# A nanobody on a LysR-type helix-turn-helix domain

Target, the HTH lysR-type domain-containing protein from Loigolactobacillus rennini: MMQREFDYQLTLRLKRHGVFFGPGVVEVLQLVGQYGSLNAAAQKMGMSYNKAWRIIHHAEKQWAIPLITSSVGGANGGGTQLAPAAKVLIQRYLAFEAAAQQQVDQLFSHYFADIKIGMSEAQMHEK

Starting nanobody: QVQLQESGGGLVQAGGSLRLSCAASGSDFSKARMGWYRQAPGKQREFVAISKGEFIYVAGSVKGRFTISRDNAKNTVYLQMNSLEPEDTAVYYCNVLQNGNSYWGQGTQVTVSA

The predicted pose of the binder on its target:
Amino acid sequence: MMQREFDYQLTLRLKRHGVFFGPGVVEVLQLVGQYGSLNAAAQKMGMSYNKAWRIIHHAEKQWAIPLITSSVGGANGGGTQLAPAAKVLIQRYLAFEAAAQQQVDQLFSHYFADIKIGMSEAQMHEK
Amino acid sequence: QVQLQESGGGLVQAGGSLRLSCAASGSDFSKARMGWYRQAPGKQREFVAISKGEFIYVAGSVKGRFTISRDNAKNTVYLQMNSLEPEDTAVYYCNVLQNGNSYWGQGTQVTVSA
């Protein structure tokens, strides 16, 4: 049985002059795509509309491209949808995350497979 | 406690099909990344497919043959494997990534005979 006594946590964020794209931004954008509404996406994440808007617009400034647009519709059908670039960037991010996790999981096993919780310093060297 | 249970593996002839299922419990995984990795004997575990919301990414080696889908009401992710080849023989592992935490199933064996 390949069970682990402890595991790792992996969070990948893209940065330029600071962090601007990562799991939080991707989740807000994903929810906008799902619900067609920035307000609904914000509510689902437990944040204010203004915070969700700032998160998205910071990412838009750093990418220098729109990530959300107004929905095309009739007189009362306006809302928010993902821009084409956002779908591409989310796809690329998820691919990057999946590939990175594959490598990190292997490295974690390599470096920690023989380390147990509560193991003494002497035991670490003799193994 | 998060638990993942894979099912649907087995022996199949080349050209055949199998459908894997992974039922997750212990949390609401509707927003989580769920997917599949595989490990052939003597090889490293490799990515197969993931689903996160409406977004799907499938490894190039299986694109067009494998399809990932999910049922959020059942906390279940599926892998439909068509046109199976002997090179697809591996242990297939369900993976869930939520809030930076990665969870793995026990694996289900898929064996494709020539």

## The site

LysR-type proteins are bacterial transcription regulators that bind DNA through a helix-turn-helix domain. The nanobody sits mainly on the target's helices, where nonpolar side chains (Leu31, Ile90, Leu94, Ala95, Ala98) lie among acidic ones (Glu27, Glu97, Asp105). In the starting model, the binder's Lys31 and Arg33 in CDR1 form salt bridges with the target's Glu27 and Glu97. CDR2 lies over Gln30, Leu82, Lys87, Ile90 and Leu94 of the target, while framework Arg45 pairs with its Asp105.

Every structure and every outcome described here is computed, not measured, and whether any of these designs truly binds is unknown. Residues are numbered sequentially along each chain, not by an antibody scheme. All mutations are in the binder.

## CDR2 on the target's helices

The first mutant joins I50D to K52R, both in CDR2, and is predicted to be severely damaging. Ile50 packs on the target's Leu94 and Ala98, and Lys52 on its Gln30 and Leu94; the model of the mutant gives no reliable placement for either replacement. Since K52R keeps its charge, the acid placed against nonpolar Leu94 and Ala98 is the likelier problem, though the pair is not separated. The starting design remains the working design.

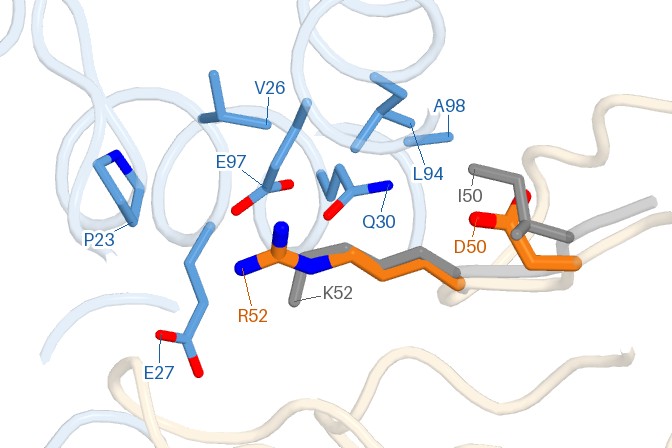
I50D and K52R near the target's Leu94, Ala98 and Gln30, with the old side chains gray, the new ones orange and the target's residues blue. Here and below, any dashes link polar atoms that lie close in one sampled model; only those that persist from model to model count as bonds in the text.

Y57Q, toward the end of CDR2, leaves predicted binding unchanged. Tyr57 packs on the target's Ala95; Gln57 still does, and adds packing on Gln91 and a hydrogen bond to that residue's backbone. Phe55 of the binder loses its contact with the target's Leu82. The new polar contact may simply offset the lost aromatic ring. The working design stays as it was.

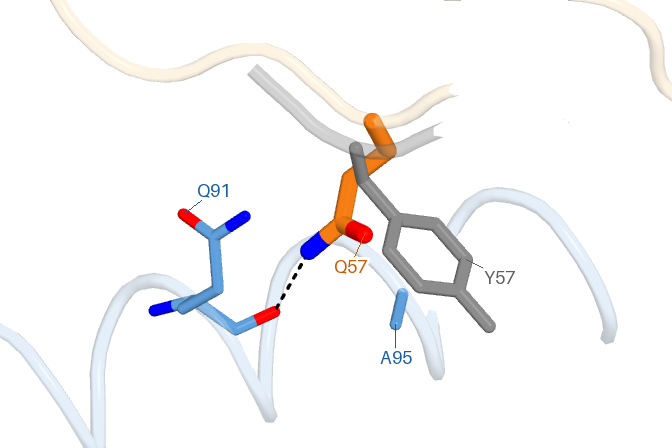
Y57Q beside the target's Gln91 and Ala95.

F55Y in CDR2 comes together with G100F in CDR3, and predicted binding is greatly reduced. Phe55 packs on the target's Gln30, Leu82, Lys87, Ile90 and Leu94, while Gly100 makes a backbone-to-backbone hydrogen bond with its Leu10. Neither new side chain is placed dependably. A hydroxyl among nonpolar neighbors, or a bulky ring in place of glycine, could each be at fault; the contacts cannot say which. The mutant is set aside.

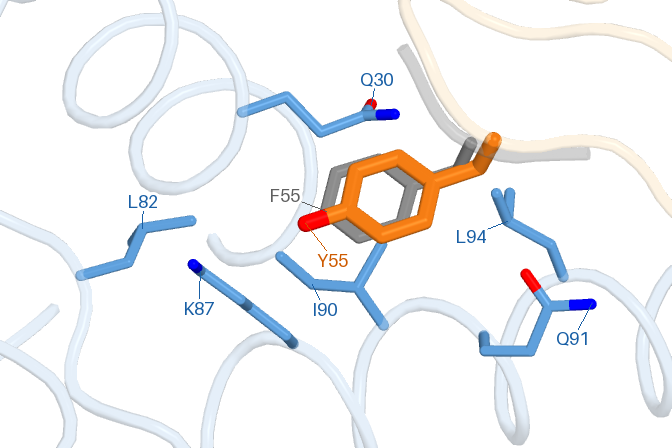
F55Y among the target's Gln30, Leu82, Lys87, Ile90 and Leu94.

E54P with F55P, side by side in CDR2, brings a large predicted loss. Glu54 only grazes the target's Gly33 and Gln34, whereas Phe55 has the broad contact just described. The mutant's position on the target cannot be trusted. Proline is smaller than phenylalanine and has no aromatic ring, so the lost packing at 55 is a plausible cause, but the effect of E54P is not isolated. The starting design is kept.

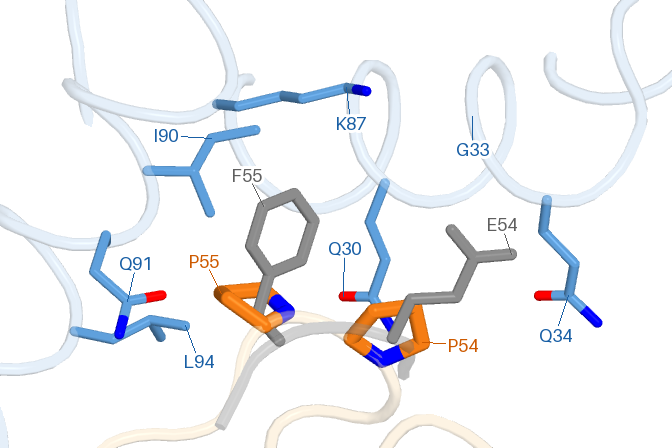
E54P and F55P, laid onto the earlier design's pose, near the target's Gly33, Gln34, Lys87 and Leu94.

## Position 52 and its neighbors

K52Y, a single CDR2 mutation, is predicted to be advantageous. Tyr52 packs on the same target residues as Lys52 did, Gln30 and Leu94, so the gain probably reflects an aromatic ring suiting this surface better than a charged chain. Other contacts shift: the binder's Arg45 gains a salt bridge with the target's Asp7, while its Arg33 loses a hydrogen bond to Gln101 and its Tyr37 lets go of Ala98 and Gln102. This mutant becomes the working design.

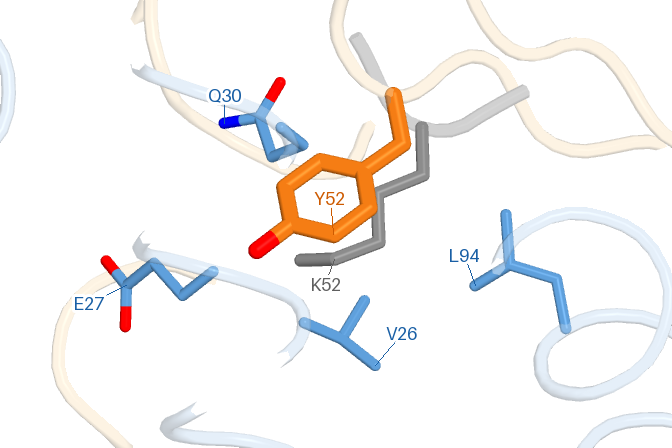
K52Y over the target's Gln30 and Leu94.

Y52T and F55H together are predicted to be highly damaging. The working design has two aromatic residues here, Tyr52 on the target's Gln30 and Leu94, and Phe55 on the wider patch from Gln30 to Leu94. The mutant has no dependable pose. Threonine is small and histidine more polar than phenylalanine, so nonpolar contact is probably lost, in shares that cannot be assigned. The working design stands.

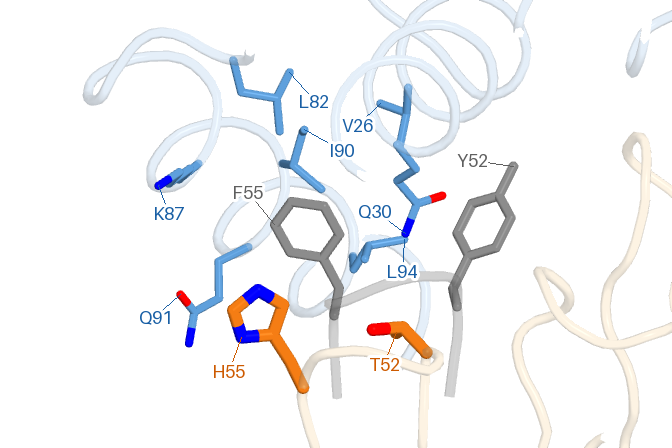
Y52T and F55H near the target's Gln30, Leu82, Ile90 and Leu94.

Y52F paired with F55E also gives a large predicted loss. Phe52 would keep the ring that rests on the target's Gln30 and Leu94, but Glu55 puts a negative charge where Phe55 meets Leu82, Ile90 and Leu94. That charge is the likelier cause, although Y52F is never seen alone. With no credible placement for the mutant, the working design is unchanged.

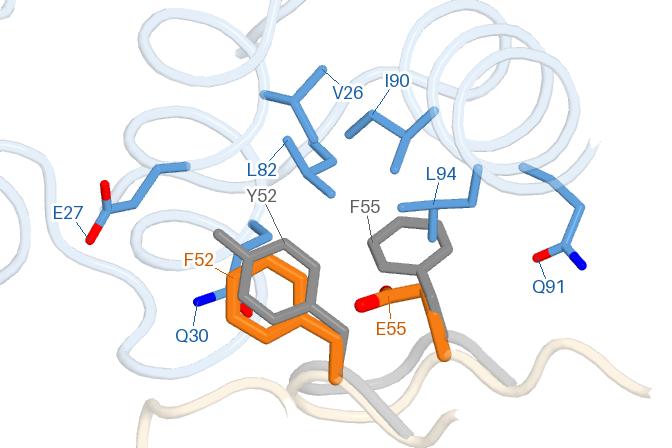
Y52F and F55E, laid onto the earlier design's pose, near the target's Gln30, Leu82, Ile90 and Leu94.

I56T, alone in CDR2, is predicted to be tolerated, with binding about the same. The hydrogen bond from residue 56 to the target's Gln91 comes from the binder's backbone and survives the change of side chain, which fits the neutral result. Nearby, Glu54 of the binder gives up a salt bridge with the target's Lys87 and packs on Gly33 instead. The mutation is not carried forward.

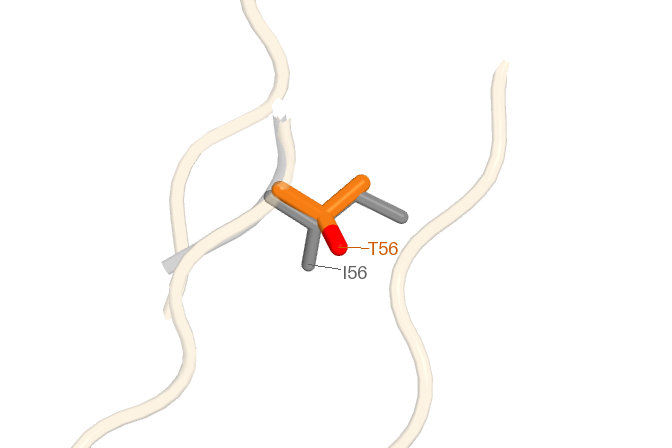
I56T in CDR2, with no target residue close enough to be drawn.

Y52Q with I56L is predicted to be strongly harmful. Tyr52 packs on the target's Gln30 and Leu94, and Ile56 offers its backbone hydrogen bond to Gln91; neither contact can be confirmed in the mutant. Glutamine lacks the aromatic ring, which may matter most, since Leu56 is close in character to isoleucine. The pair remains unresolved, and the working design stays.

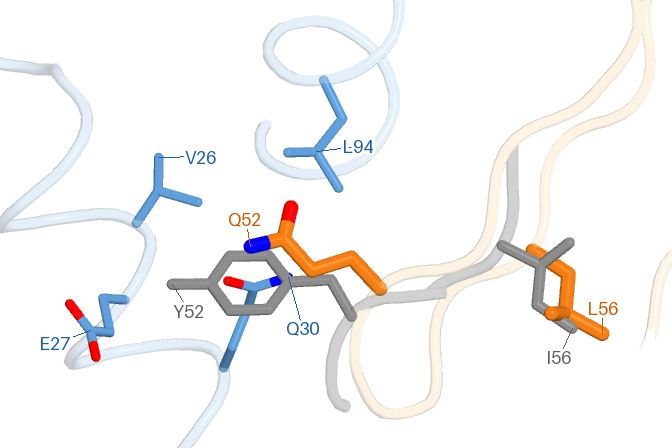
Y52Q and I56L, with the target's Val26, Glu27, Gln30 and Leu94.

D28N in CDR1 and Y52E in CDR2 together reduce predicted binding sharply. Asp28 hardly reaches the target's Lys44, so it has little contact to lose, while Tyr52 packs on Gln30 and Leu94. Replacing that ring with a charged side chain is the probable cause, though not a proven one, as the modelled pose is unreliable. The mutant is dropped.

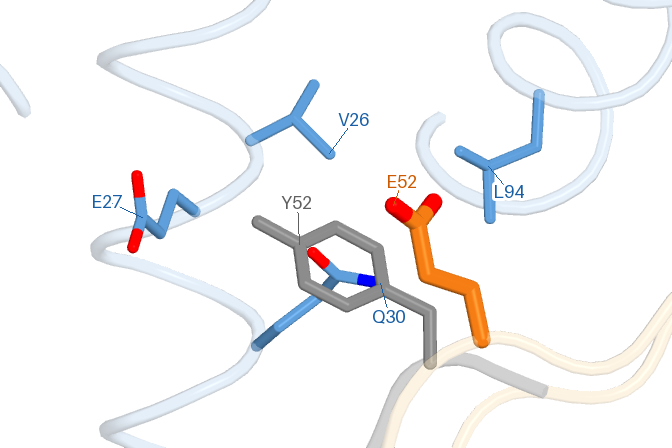
Y52E near the target's Glu27, Gln30 and Leu94.

## Arg33 and Gly53

R33S in CDR1 with G53V in CDR2 is predicted to be very damaging. Arg33 forms a salt bridge with the target's Glu97, and Gly53 makes a backbone hydrogen bond to Gln30. Serine has no charge to offer Glu97, and valine adds bulk at the glycine; either could be responsible. No firm pose emerges, and the working design holds.

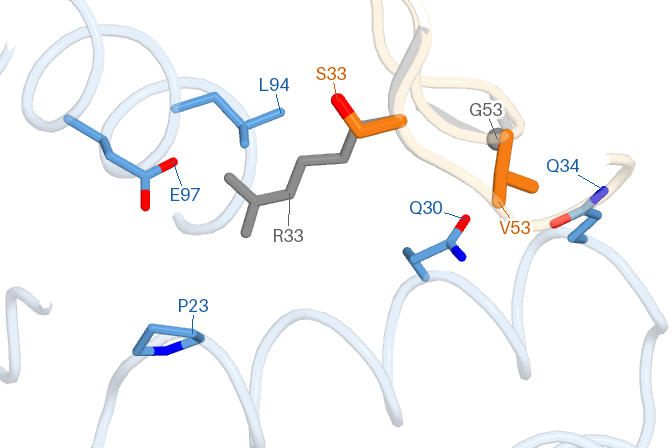
R33S and G53V, laid onto the earlier design's pose, near the target's Glu97 and Gln30.

R33F with G53L changes the same two positions and meets the same large predicted loss. Phenylalanine is big but uncharged, so it too leaves the target's Glu97 without its partner, while leucine again adds bulk at 53. The model cannot settle the mutant on the target, nor do the two pairs separate one position from the other. The working design is retained.

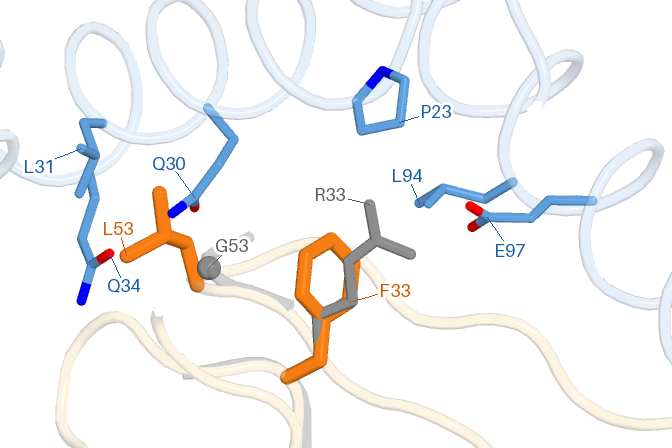
R33F and G53L, laid onto the earlier design's pose, near the target's Glu97 and Gln30.

## CDR1 and CDR3

S30F in CDR1 with L97R in CDR3 gives a predicted gain. Ser30 had a backbone hydrogen bond to the target's Gln34; Phe30 packs on Tyr35 and Lys44 instead. Leu97 had no steady contact, whereas Arg97 forms a salt bridge with the target's Glu97, an attraction of opposite charges that may help. The binder's Arg45 loses its bridge to Asp7, so the gain is not uniform, and the two mutations share the credit. This mutant becomes the working design.

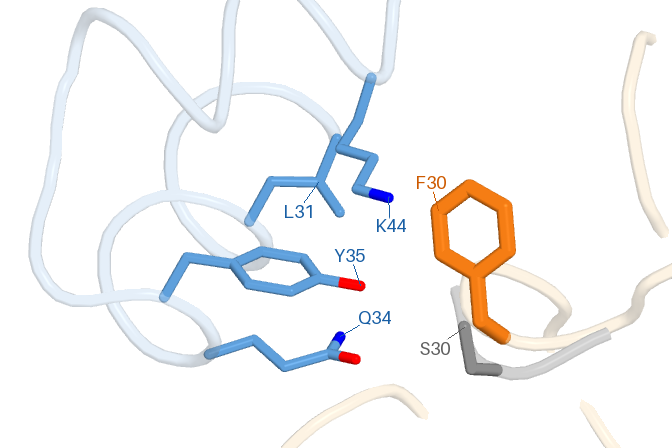
S30F beside the target's Gln34, Tyr35 and Lys44.

Y57F in CDR2 with G100E in CDR3 leaves predicted binding essentially level. Phe57 packs on the target's Ala95 and Ala98 just as Tyr57 did, so the hydroxyl appears dispensable. Residue 100 hardly meets the target's Gln9 before or after. The working design is not replaced.

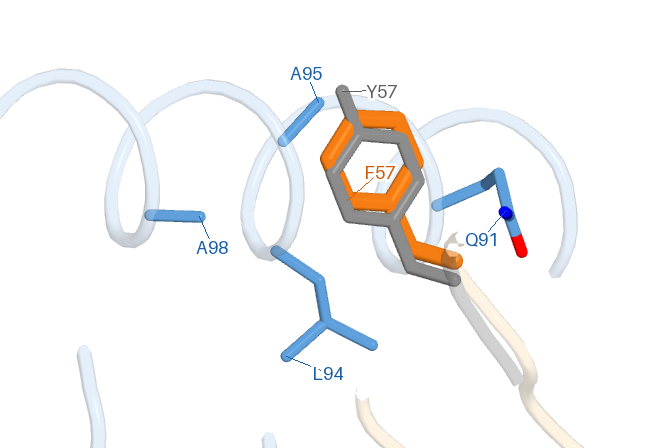
Y57F on the target's Ala95 and Ala98.

F30S reverses one CDR1 mutation while Arg97 stays, and is predicted to be harmless. Phe30's packing on the target's Tyr35 and Lys44 goes, and the backbone hydrogen bond to Gln34 returns. One contact seems to stand in for the other, which suggests that Phe30 alone does not account for the earlier gain. Phe30 stays in the working design.

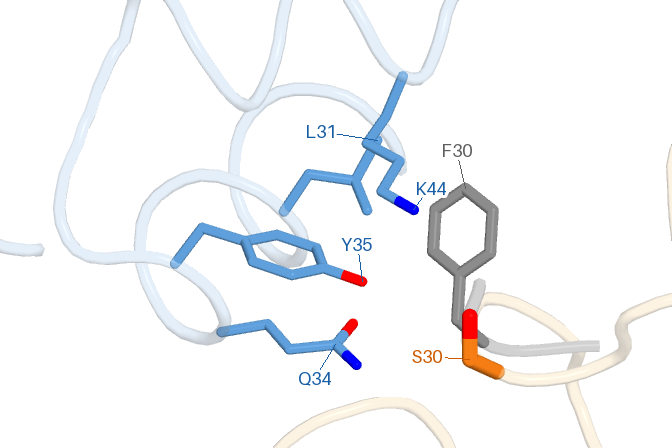
F30S beside the target's Gln34, Tyr35 and Lys44.

## CDR2 and Arg33 together

I56T with Y57V, adjacent in CDR2, improves predicted binding. Thr56 keeps the backbone hydrogen bond to the target's Gln91, and Val57 packs on Leu94 and Ala95 where Tyr57 packed on Ala95 and Ala98. A compact nonpolar side chain evidently can serve here. The binder's Arg45 regains its salt bridge with Asp7, yet its Arg97 loses the one with Glu97. I56T was neutral alone in an earlier background, which points toward Y57V without proving it. The mutant becomes the working design.

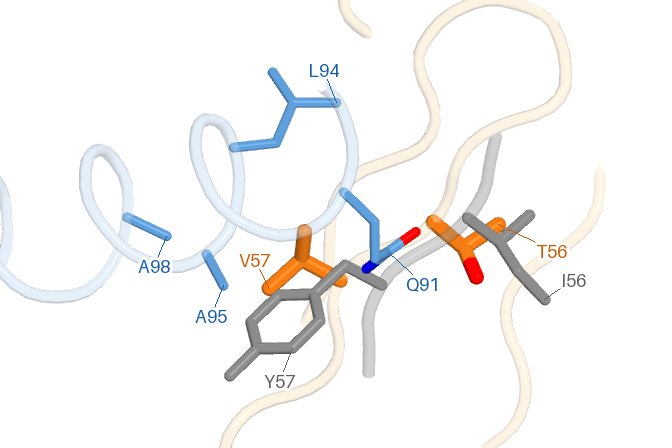
I56T and Y57V near the target's Gln91, Leu94, Ala95 and Ala98.

R33H in CDR1 with F55M in CDR2 causes a large predicted loss. His33 scarcely meets the target's Leu94 and Glu97, and the salt bridge of Arg33 is gone. Met55 still packs on Lys87, Ile90 and Leu94 but no longer on Gln30 or Leu82. Arg45 of the binder also loses its bridge to Asp7. Weaker charge pairing and a missing aromatic ring both fit the result, and cannot be told apart.

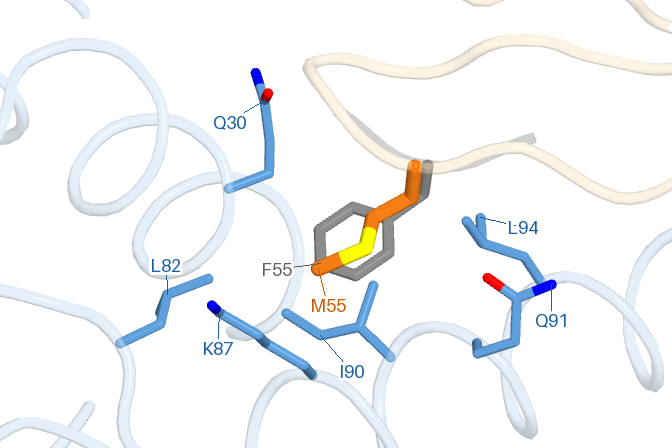
F55M near the target's Gln30, Leu82, Lys87, Ile90 and Leu94.

## The final design

The best design overall is therefore the one carrying S30F, K52Y, I56T, Y57V and L97R. Its predicted binding is far better than that of the starting nanobody, and its interface is modelled with confidence.

Final design: QVQLQESGGGLVQAGGSLRLSCAASGSDFFKARMGWYRQAPGKQREFVAISYGEFTVVAGSVKGRFTISRDNAKNTVYLQMNSLEPEDTAVYYCNVRQNGNSYWGQGTQVTVSA

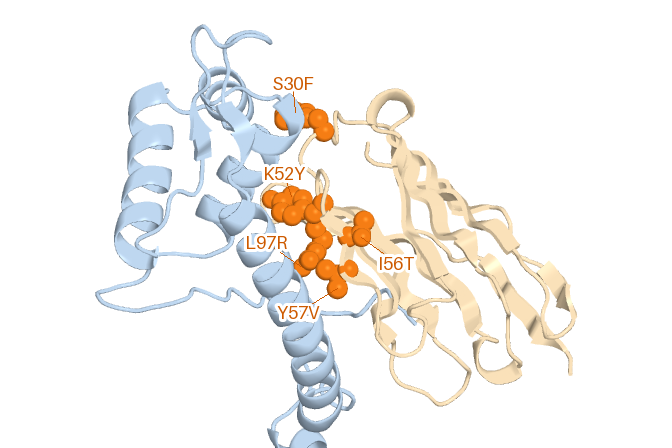
The whole final complex, with the target pale blue, the binder pale orange and the side chains that differ from the start shown as orange spheres.

## What this target wants from a binder

The predictions favor an aromatic pair in CDR2. Tyrosine at 52 is the clearest lesson, because K52Y improves predicted binding by itself; threonine, glutamine and glutamate there all appear in failing pairs. Phenylalanine at 55 covers the target's nonpolar patch around Leu82, Ile90 and Leu94, and every pair that replaces it, even with tyrosine or methionine, is predicted to lose heavily.

Arginine at 33 is favored opposite the target's Glu97. Serine, phenylalanine and histidine all accompany large losses, though always beside a second mutation. Keeping Gly53 is prudent for the same reason, with the same doubt. Arg45, never mutated here, faces the target's acidic Asp7 and Asp105 in the final model, so its positive charge looks worth keeping.

Other positions are more forgiving. Position 57 accepts tyrosine, glutamine or phenylalanine about equally, and valine belongs to an improving pair. Position 56 works through its backbone, and threonine suits it. Position 30 takes serine or phenylalanine. Arginine at 97 arrives with a predicted gain, but its salt bridge is absent from the final model, so its role remains uncertain.

What to avoid, on these predictions, is acidic or small polar side chains at 52 and 55, loss of the positive charge at 33, and, more tentatively, an acid at 50 or proline at 54 and 55.